Reading a nanobody interface on an archease domain-containing protein

The surface this nanobody covers on its target, an archease domain-containing protein, is made mostly of beta strands, bordered by a loop and parts of helices. It presents exposed backbone alongside a mix of polar, charged and nonpolar side chains.

Target sequence: MIELGKCLGIYRFQSAEVLDLSAWPRPTTADIALRAFASSPSRLFTEATLGMQNILLSENAQKNLNTHIRSSGVWQISAPRNRDEKQWDLLLVQWMEEVLYRSEIHGEWLVDCHLNFQWNTKEVIVNAQVSWIENEEIEREIEIKAVTTHELQFSELKQGENAYSTWEQVPDFQGPGWFCDVVFDI

Starting nanobody: AVQLQASGGGFVQPGGSLRLSCAASGFTGTLLEMGWFRQAPGKEREFVSAIWLIGGRTYYADSVKGRFTISRDNSKNTVYLQMNSLRAEDTATYYCAAEILKSPSSGRASRYWGQGTQVTVSS

Predicted complex (target, then binder):
């Protein structure tokens, strides 16, 4: 069974002040974040990535994704490995940046992925089987400028451990399994 | 040359079943995905179903979810479409498609098409 990730949604801060003047305070741009869950790191990369793409889409685009012609391929990234510890969190950021890059530079809007990881002594190689649609066919709600490392988490939960939520629409998750938190700069 | 040999079409009454198959041959490189499209007279070709040959992930158009099941036999480079609870609106020519990655450096598969097989659902 594929576990579906939950997104925090779009955070908007607005302040309105009614004055006799033609001037008012302007809200600042808020960051957007997601939390995702899965049974394995590979599935968690998929859930988090599709969660990111879903945040970007308008409601209408989400409903109509299946009507677009899909292209298929394999995307590869690699990262240096300076420690024995697997840096899943930083690799997720690099992967998500690749997804955003492919959309911006190549017009390839990712709609599905499956990642395979080869953890070697000096590097990790990621081979992702992907499906995408042409970016010009996609109606977007917002733009992500960067995937940040702010409050970044990518962790395994053992049986009996919990990832508690402080956000109303985000459920608690009981292990065993994996979760991540990612913050985007918009 | 890449060949996609489709078979299993025919005539069936509403509520009946058919099973289509499609075998891919004559290619080099990696076969990533296979699937089915259909086209009724006077209509545009529409997506029906697809399966990734690595990992087995499946996709279905909303109009066929719950009635059609796609499956694979990787040893034969073959996919099957089990079509149950057939309706008059399922009448179409069904085309097999394959996504083949011929150049590892490109990262993009090319799509290839079969000649199609007729499915007719009529009382």

All structures and outcomes here come from computer prediction, and none is measured in a lab. Residues are numbered sequentially along each chain, without an antibody numbering scheme. Target residues are marked as such, and all others belong to the binder, whose binding loops are CDR1, CDR2 and CDR3. Each trial mutates the best design so far, called the parent, and is compared with it.

Trial 1 makes I54P/G55T in CDR2. I54 only grazes target Q129, and G55 has no lasting contact. What follows when proline and threonine take their places?

Prediction: Binding improves greatly, and both mutations carry forward. P54 rests against target H114 and Q129, T55 also meets that histidine, and E33 gains a salt bridge to target R70. The new residues plausibly stiffen the loop while adding contact surface, though this trial cannot divide the credit.

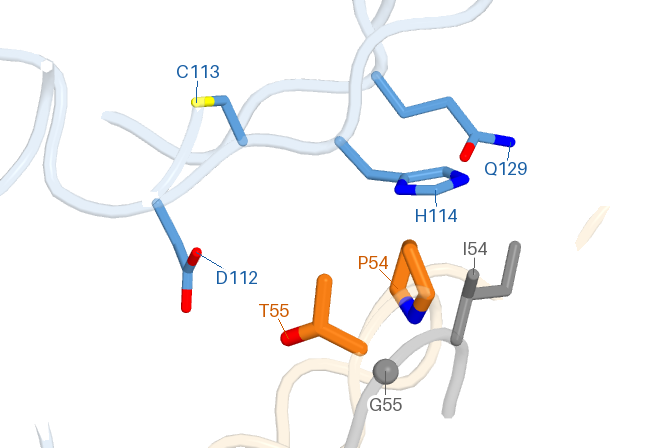
I54P/G55T near target D112, H114 and Q129, with the old binder laid onto the new pose, old side chains gray, new ones orange and target residues blue. The close-ups each come from a single predicted structure, whose polar contacts are dashed; a bond that most other predictions lack is treated as absent in the text.

Trial 2 is W52N, also in CDR2. W52 hydrogen-bonds to target D112 and lies across target D112, C113, Q129, V130 and S131. How does a small amide fare in place of this broad ring?

Prediction: Binding is severely impaired, and the parent stays. The variant cannot be placed reliably on the target, so there are no new contacts to read. Asparagine is probably too small and polar to cover this stretch of strand.

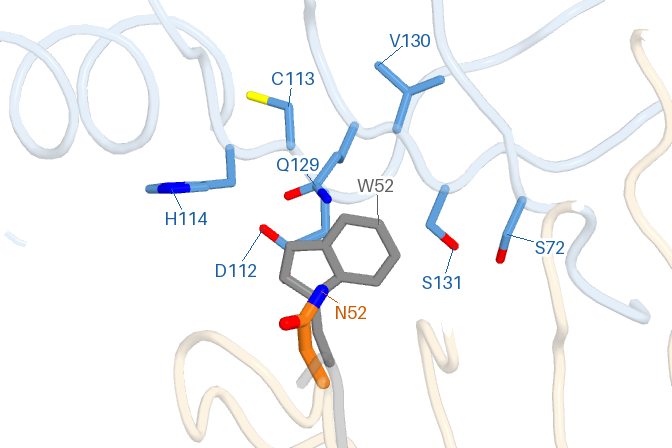
W52N laid onto the parent's pose, near target D112, C113 and Q129 to S131.

Trial 3 tries R111E in CDR3, where R111 hydrogen-bonds to the backbone of target R70. What does reversing the charge do?

Prediction: The mutation impairs binding and is dropped. E111 finds no stable partner on the target, although E33 gains a hydrogen bond to target S72. A likely reason is that arginine can donate a hydrogen bond to a backbone carbonyl, while glutamate cannot.

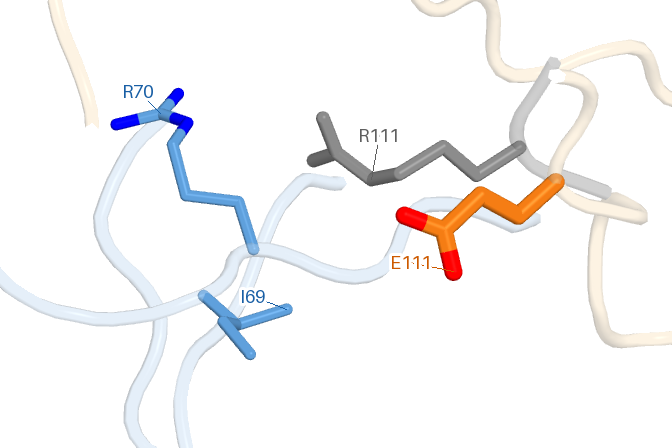
R111E beside target I69 and R70.

Trial 4 introduces G107S in CDR3. G107 pairs with target V74 through a hydrogen bond between their backbones. Does adding a side chain matter?

Prediction: Binding is essentially unchanged, so the parent keeps glycine. S107 makes the same bond, presumably because it needs only main-chain atoms. Some contacts elsewhere lapse without evident cost, including the hydrogen bond from W52 to target D112.

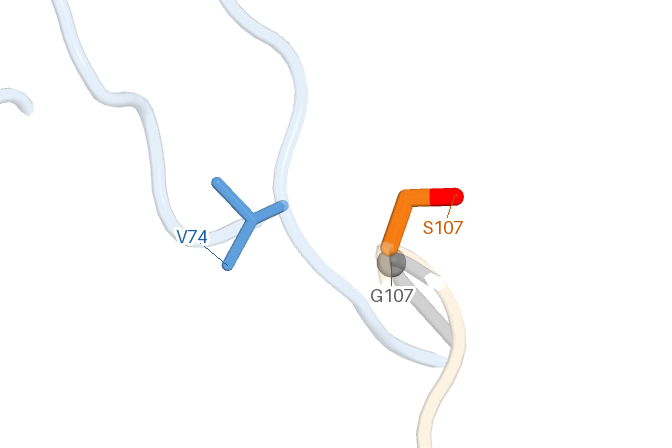
G107S next to target V74.

Trial 5 combines E33S/W52I. E33, in CDR1, forms a salt bridge with target R70, while W52 covers the patch around target C113 and V130. What happens when both side chains shrink?

Prediction: The pair impairs binding sharply and is discarded. No dependable bound arrangement emerges. Serine lacks the charge for a salt bridge and isoleucine lacks a flat aromatic face, so either mutation, or both, could be responsible.

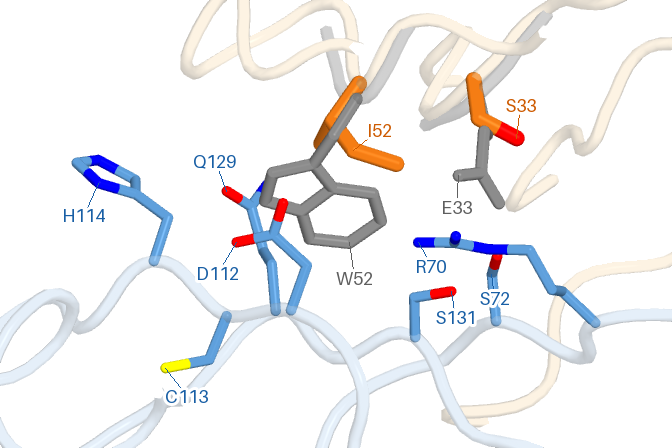
E33S/W52I laid onto the parent's pose, near target R70, S72, D112 and Q129.

Trial 6 makes Y59M/R108E. In CDR2, Y59 leans on target R70 and D112 and hydrogen-bonds to that aspartate and the backbone of target V111. In CDR3, R108 hydrogen-bonds to target S71, lies against target W132 and forms a salt bridge with target E134. How do methionine and glutamate compare?

Prediction: Together they impair binding, and neither is kept. M59 touches target N66 and R70, and E108 still meets target W132, but the polar bonds at both positions are gone. The missing hydroxyl may matter, as may placing an acid near target E134.

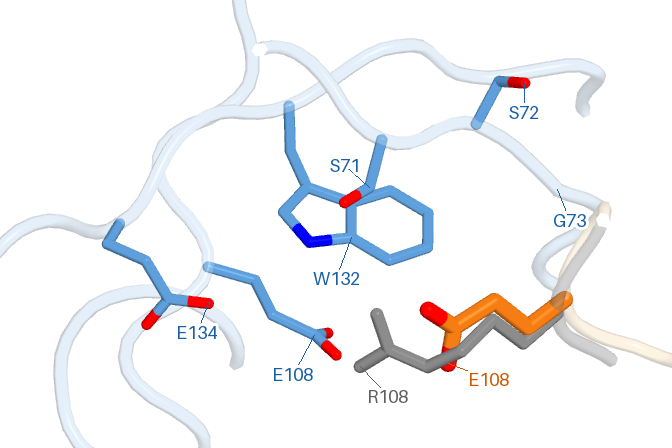
R108E among target S71, E108, W132 and E134.

Trial 7 is L32I in CDR1. L32 nestles against target S72, G73 and Q129. What comes of swapping it for its isomer?

Prediction: Binding is strongly impaired, so leucine stays. I32 merely brushes target S72, and the binder shifts, with W52 losing target C113 and Y59 losing its bond to target V111. Isoleucine branches closer to the backbone, a shape that probably fits this spot poorly.

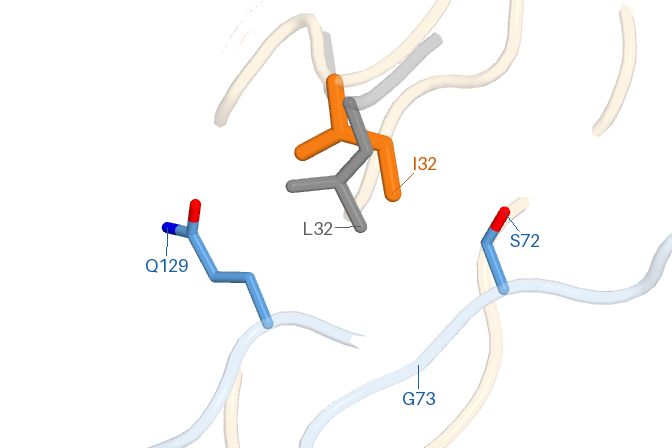
L32I beside target S72, G73 and Q129.

Trial 8 tests T58Y in CDR2. T58 has no persistent contact with the target, though both its neighbours do. What does a large aromatic residue bring here?

Prediction: There is no appreciable change in binding, and the parent stands. Y58 does not engage the target either, which suggests that this side chain points away from the interface.

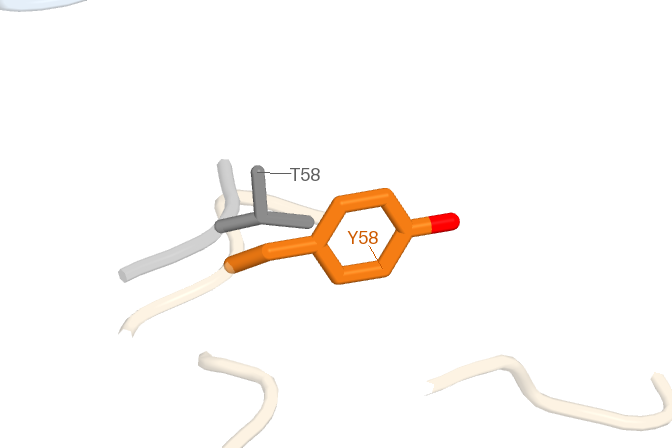
T58Y, with no target residue close enough to be drawn.

Trial 9 makes E99N in CDR3. E99 sits against target S72 and hydrogen-bonds to its backbone. How does a shorter, neutral side chain fare?

Prediction: The mutation improves binding and joins the parent. N99 still touches target S72 and hydrogen-bonds both to it and to the backbone of target R70. E33 also bonds to target S72, and framework residue F37 reaches target I69. An amide both donates and accepts hydrogen bonds, which may suit this segment better than a carboxylate does.

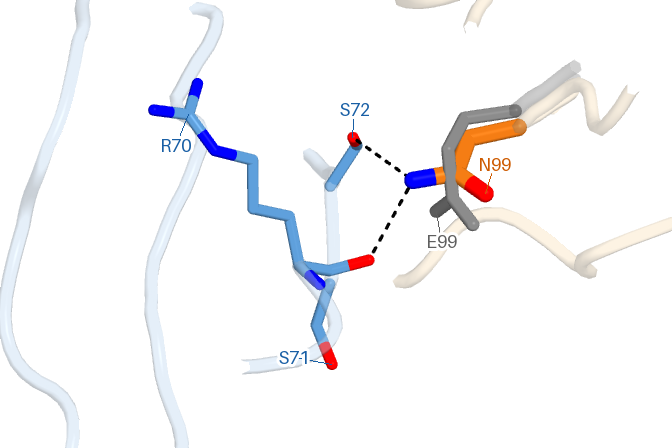
E99N alongside target R70, S71 and S72.

Trial 10 pairs E33Q/W52F. E33 has a salt bridge with target R70 and hydrogen bonds to target S72 and S131. W52 covers target D112, C113 and Q129 to S131. What is the net effect of these conservative swaps?

Prediction: Binding stays about level, and the pair is not adopted. Q33 retains only the bond to target S131. F52 covers the same residues as tryptophan, and T55 gains a hydrogen bond to target D112. The mutations could each be neutral, or their effects could cancel.

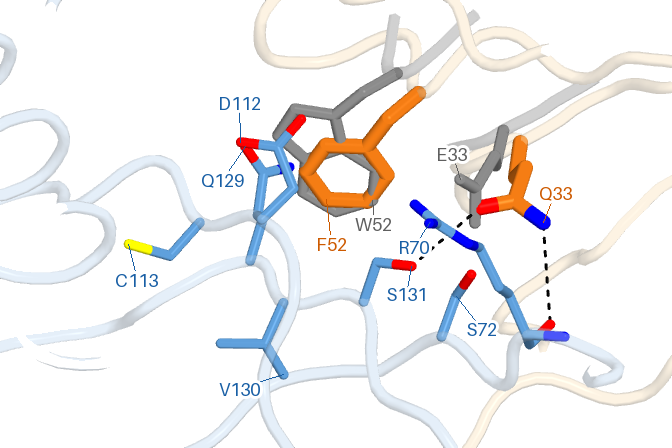
E33Q/W52F with target R70, S72, D112, C113 and S131.

Trial 11 applies P54L/N99K. P54 contacts target H114 and Q129, and N99 bonds to target S72 and the backbone of target R70. What do longer side chains do at these positions?

Prediction: They impair binding heavily, and the parent is retained. K99 preserves the contacts of asparagine, but L54 hardly reaches target Q129, and L32 loses target S72 and Q129. The contacts point toward the loss of proline, although a lysine near target R70 could also be unfavorable.

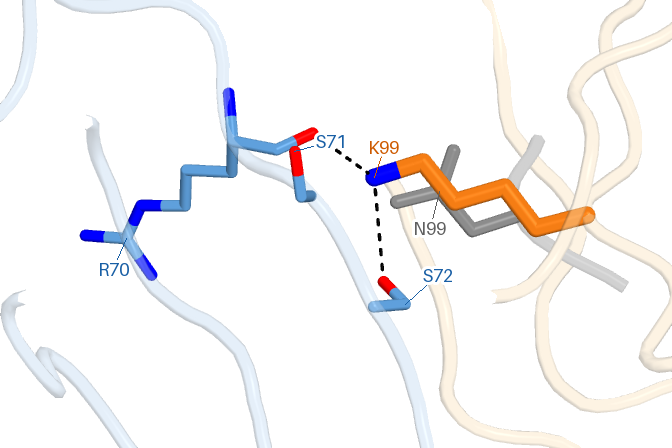
N99K alongside target R70, S71 and S72.

Trial 12 is G107T, at the glycine whose backbone bonds to target V74. How does the position respond to a branched side chain?

Prediction: Binding is much the same, and glycine remains. T107 keeps the backbone bond, as serine does. R108 loses its links to target S71 and E134, which suggests that those particular bonds are not indispensable.

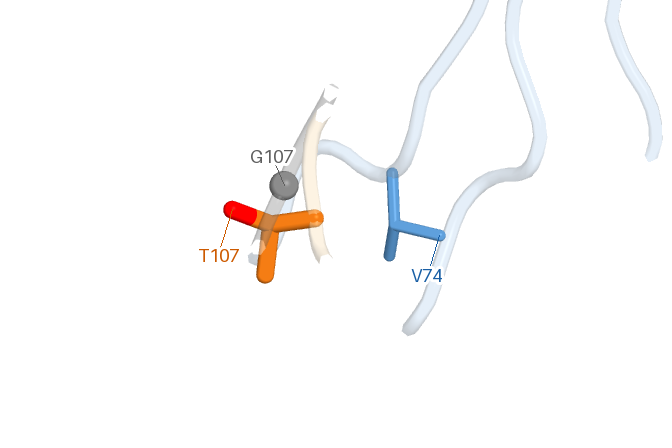
G107T next to target V74.

Trial 13 makes P54I, returning the starting residue to a parent that carries T55 and N99. P54 lies against target H114 and Q129. What happens when this position changes alone?

Prediction: Binding is greatly impaired, so proline is kept. I54 touches only target H114, L32 parts from target Q129, and E33 loses its salt bridge to target R70. This isolates a contribution from proline, whose ring may hold CDR2 in a shape that also lets CDR1 settle. The same idea fits the leucine variant in trial 11.

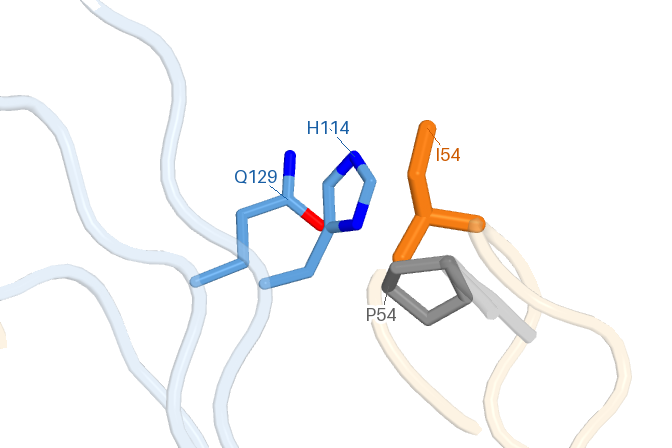
P54I beside target H114 and Q129.

Trial 14 takes W52F by itself, leaving E33 in place. W52 spans target D112, C113, Q129, V130 and S131. How does the smaller ring do on its own?

Prediction: It improves binding, and the variant becomes the parent. F52 covers the same patch, T55 now touches and hydrogen-bonds to target D112, and framework residue F47 reaches target T67. Phenylalanine seems to supply the flat face that asparagine and isoleucine lack while leaving its neighbours more room. Since the trial 10 variant differs from this one only by E33Q, that mutation appears to cancel the gain.

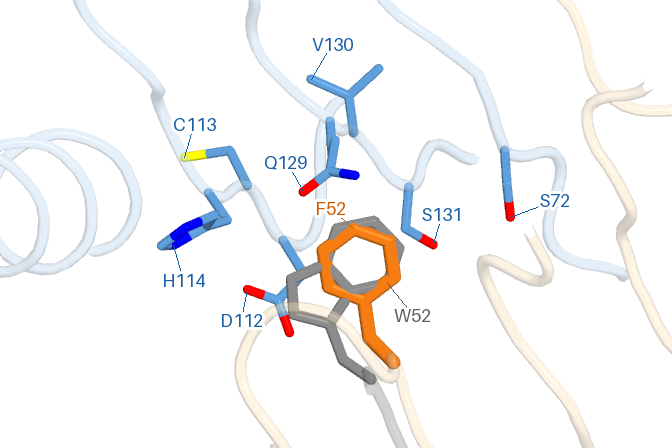
W52F over target D112, C113 and Q129 to S131.

Trial 15 tries G107V. G107 still shares its backbone hydrogen bond with target V74. Does a nonpolar side chain make a difference?

Prediction: Binding holds roughly steady, and the parent is unchanged. V107 makes the same bond and adds no contact, while L101 loses touch with target V74. As with serine and threonine, the backbone seems to do the work.

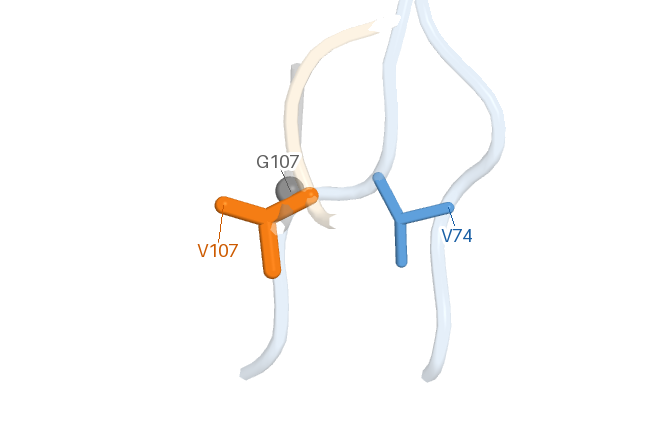
G107V next to target V74.

The best design of the series is the trial 14 variant, which carries W52F/I54P/G55T/E99N. It is predicted to bind far better than the start, with a confidently modelled interface.

Final sequence: AVQLQASGGGFVQPGGSLRLSCAASGFTGTLLEMGWFRQAPGKEREFVSAIFLPTGRTYYADSVKGRFTISRDNSKNTVYLQMNSLRAEDTATYYCAANILKSPSSGRASRYWGQGTQVTVSS

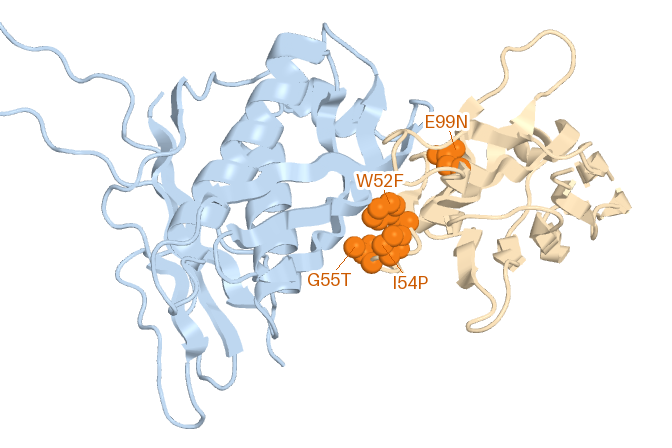
The whole final complex, with the target pale blue, the binder pale orange and the side chains that differ from the start as orange spheres.

On this target, the predictions favor a close fit of shape in CDR1 and CDR2. They prefer leucine at 32 against target S72, G73 and Q129, an aromatic ring at 52 (phenylalanine over tryptophan) across target C113 and V130, and proline at 54 beside target H114. Glutamate at 33 supplies a negative charge for target R70. T55 and Y59 offer hydrogen bonds to target D112, though neither is tested alone.

In CDR3, the predictions favor hydrogen-bond partners for the target segment from R70 to V74: a short amide at 99, arginine at 111, and backbone pairing at 107 and 109. Arginine at 108 complements target E108 and E134, although its separate contribution is uncertain. The substitutions tried at 58 and 107 make little difference. For predicted binding, the changes to avoid are isoleucine at 32, removing the charge at 33, a nonaromatic residue at 52, replacing proline at 54, an acid at 111, and the combination Y59M/R108E.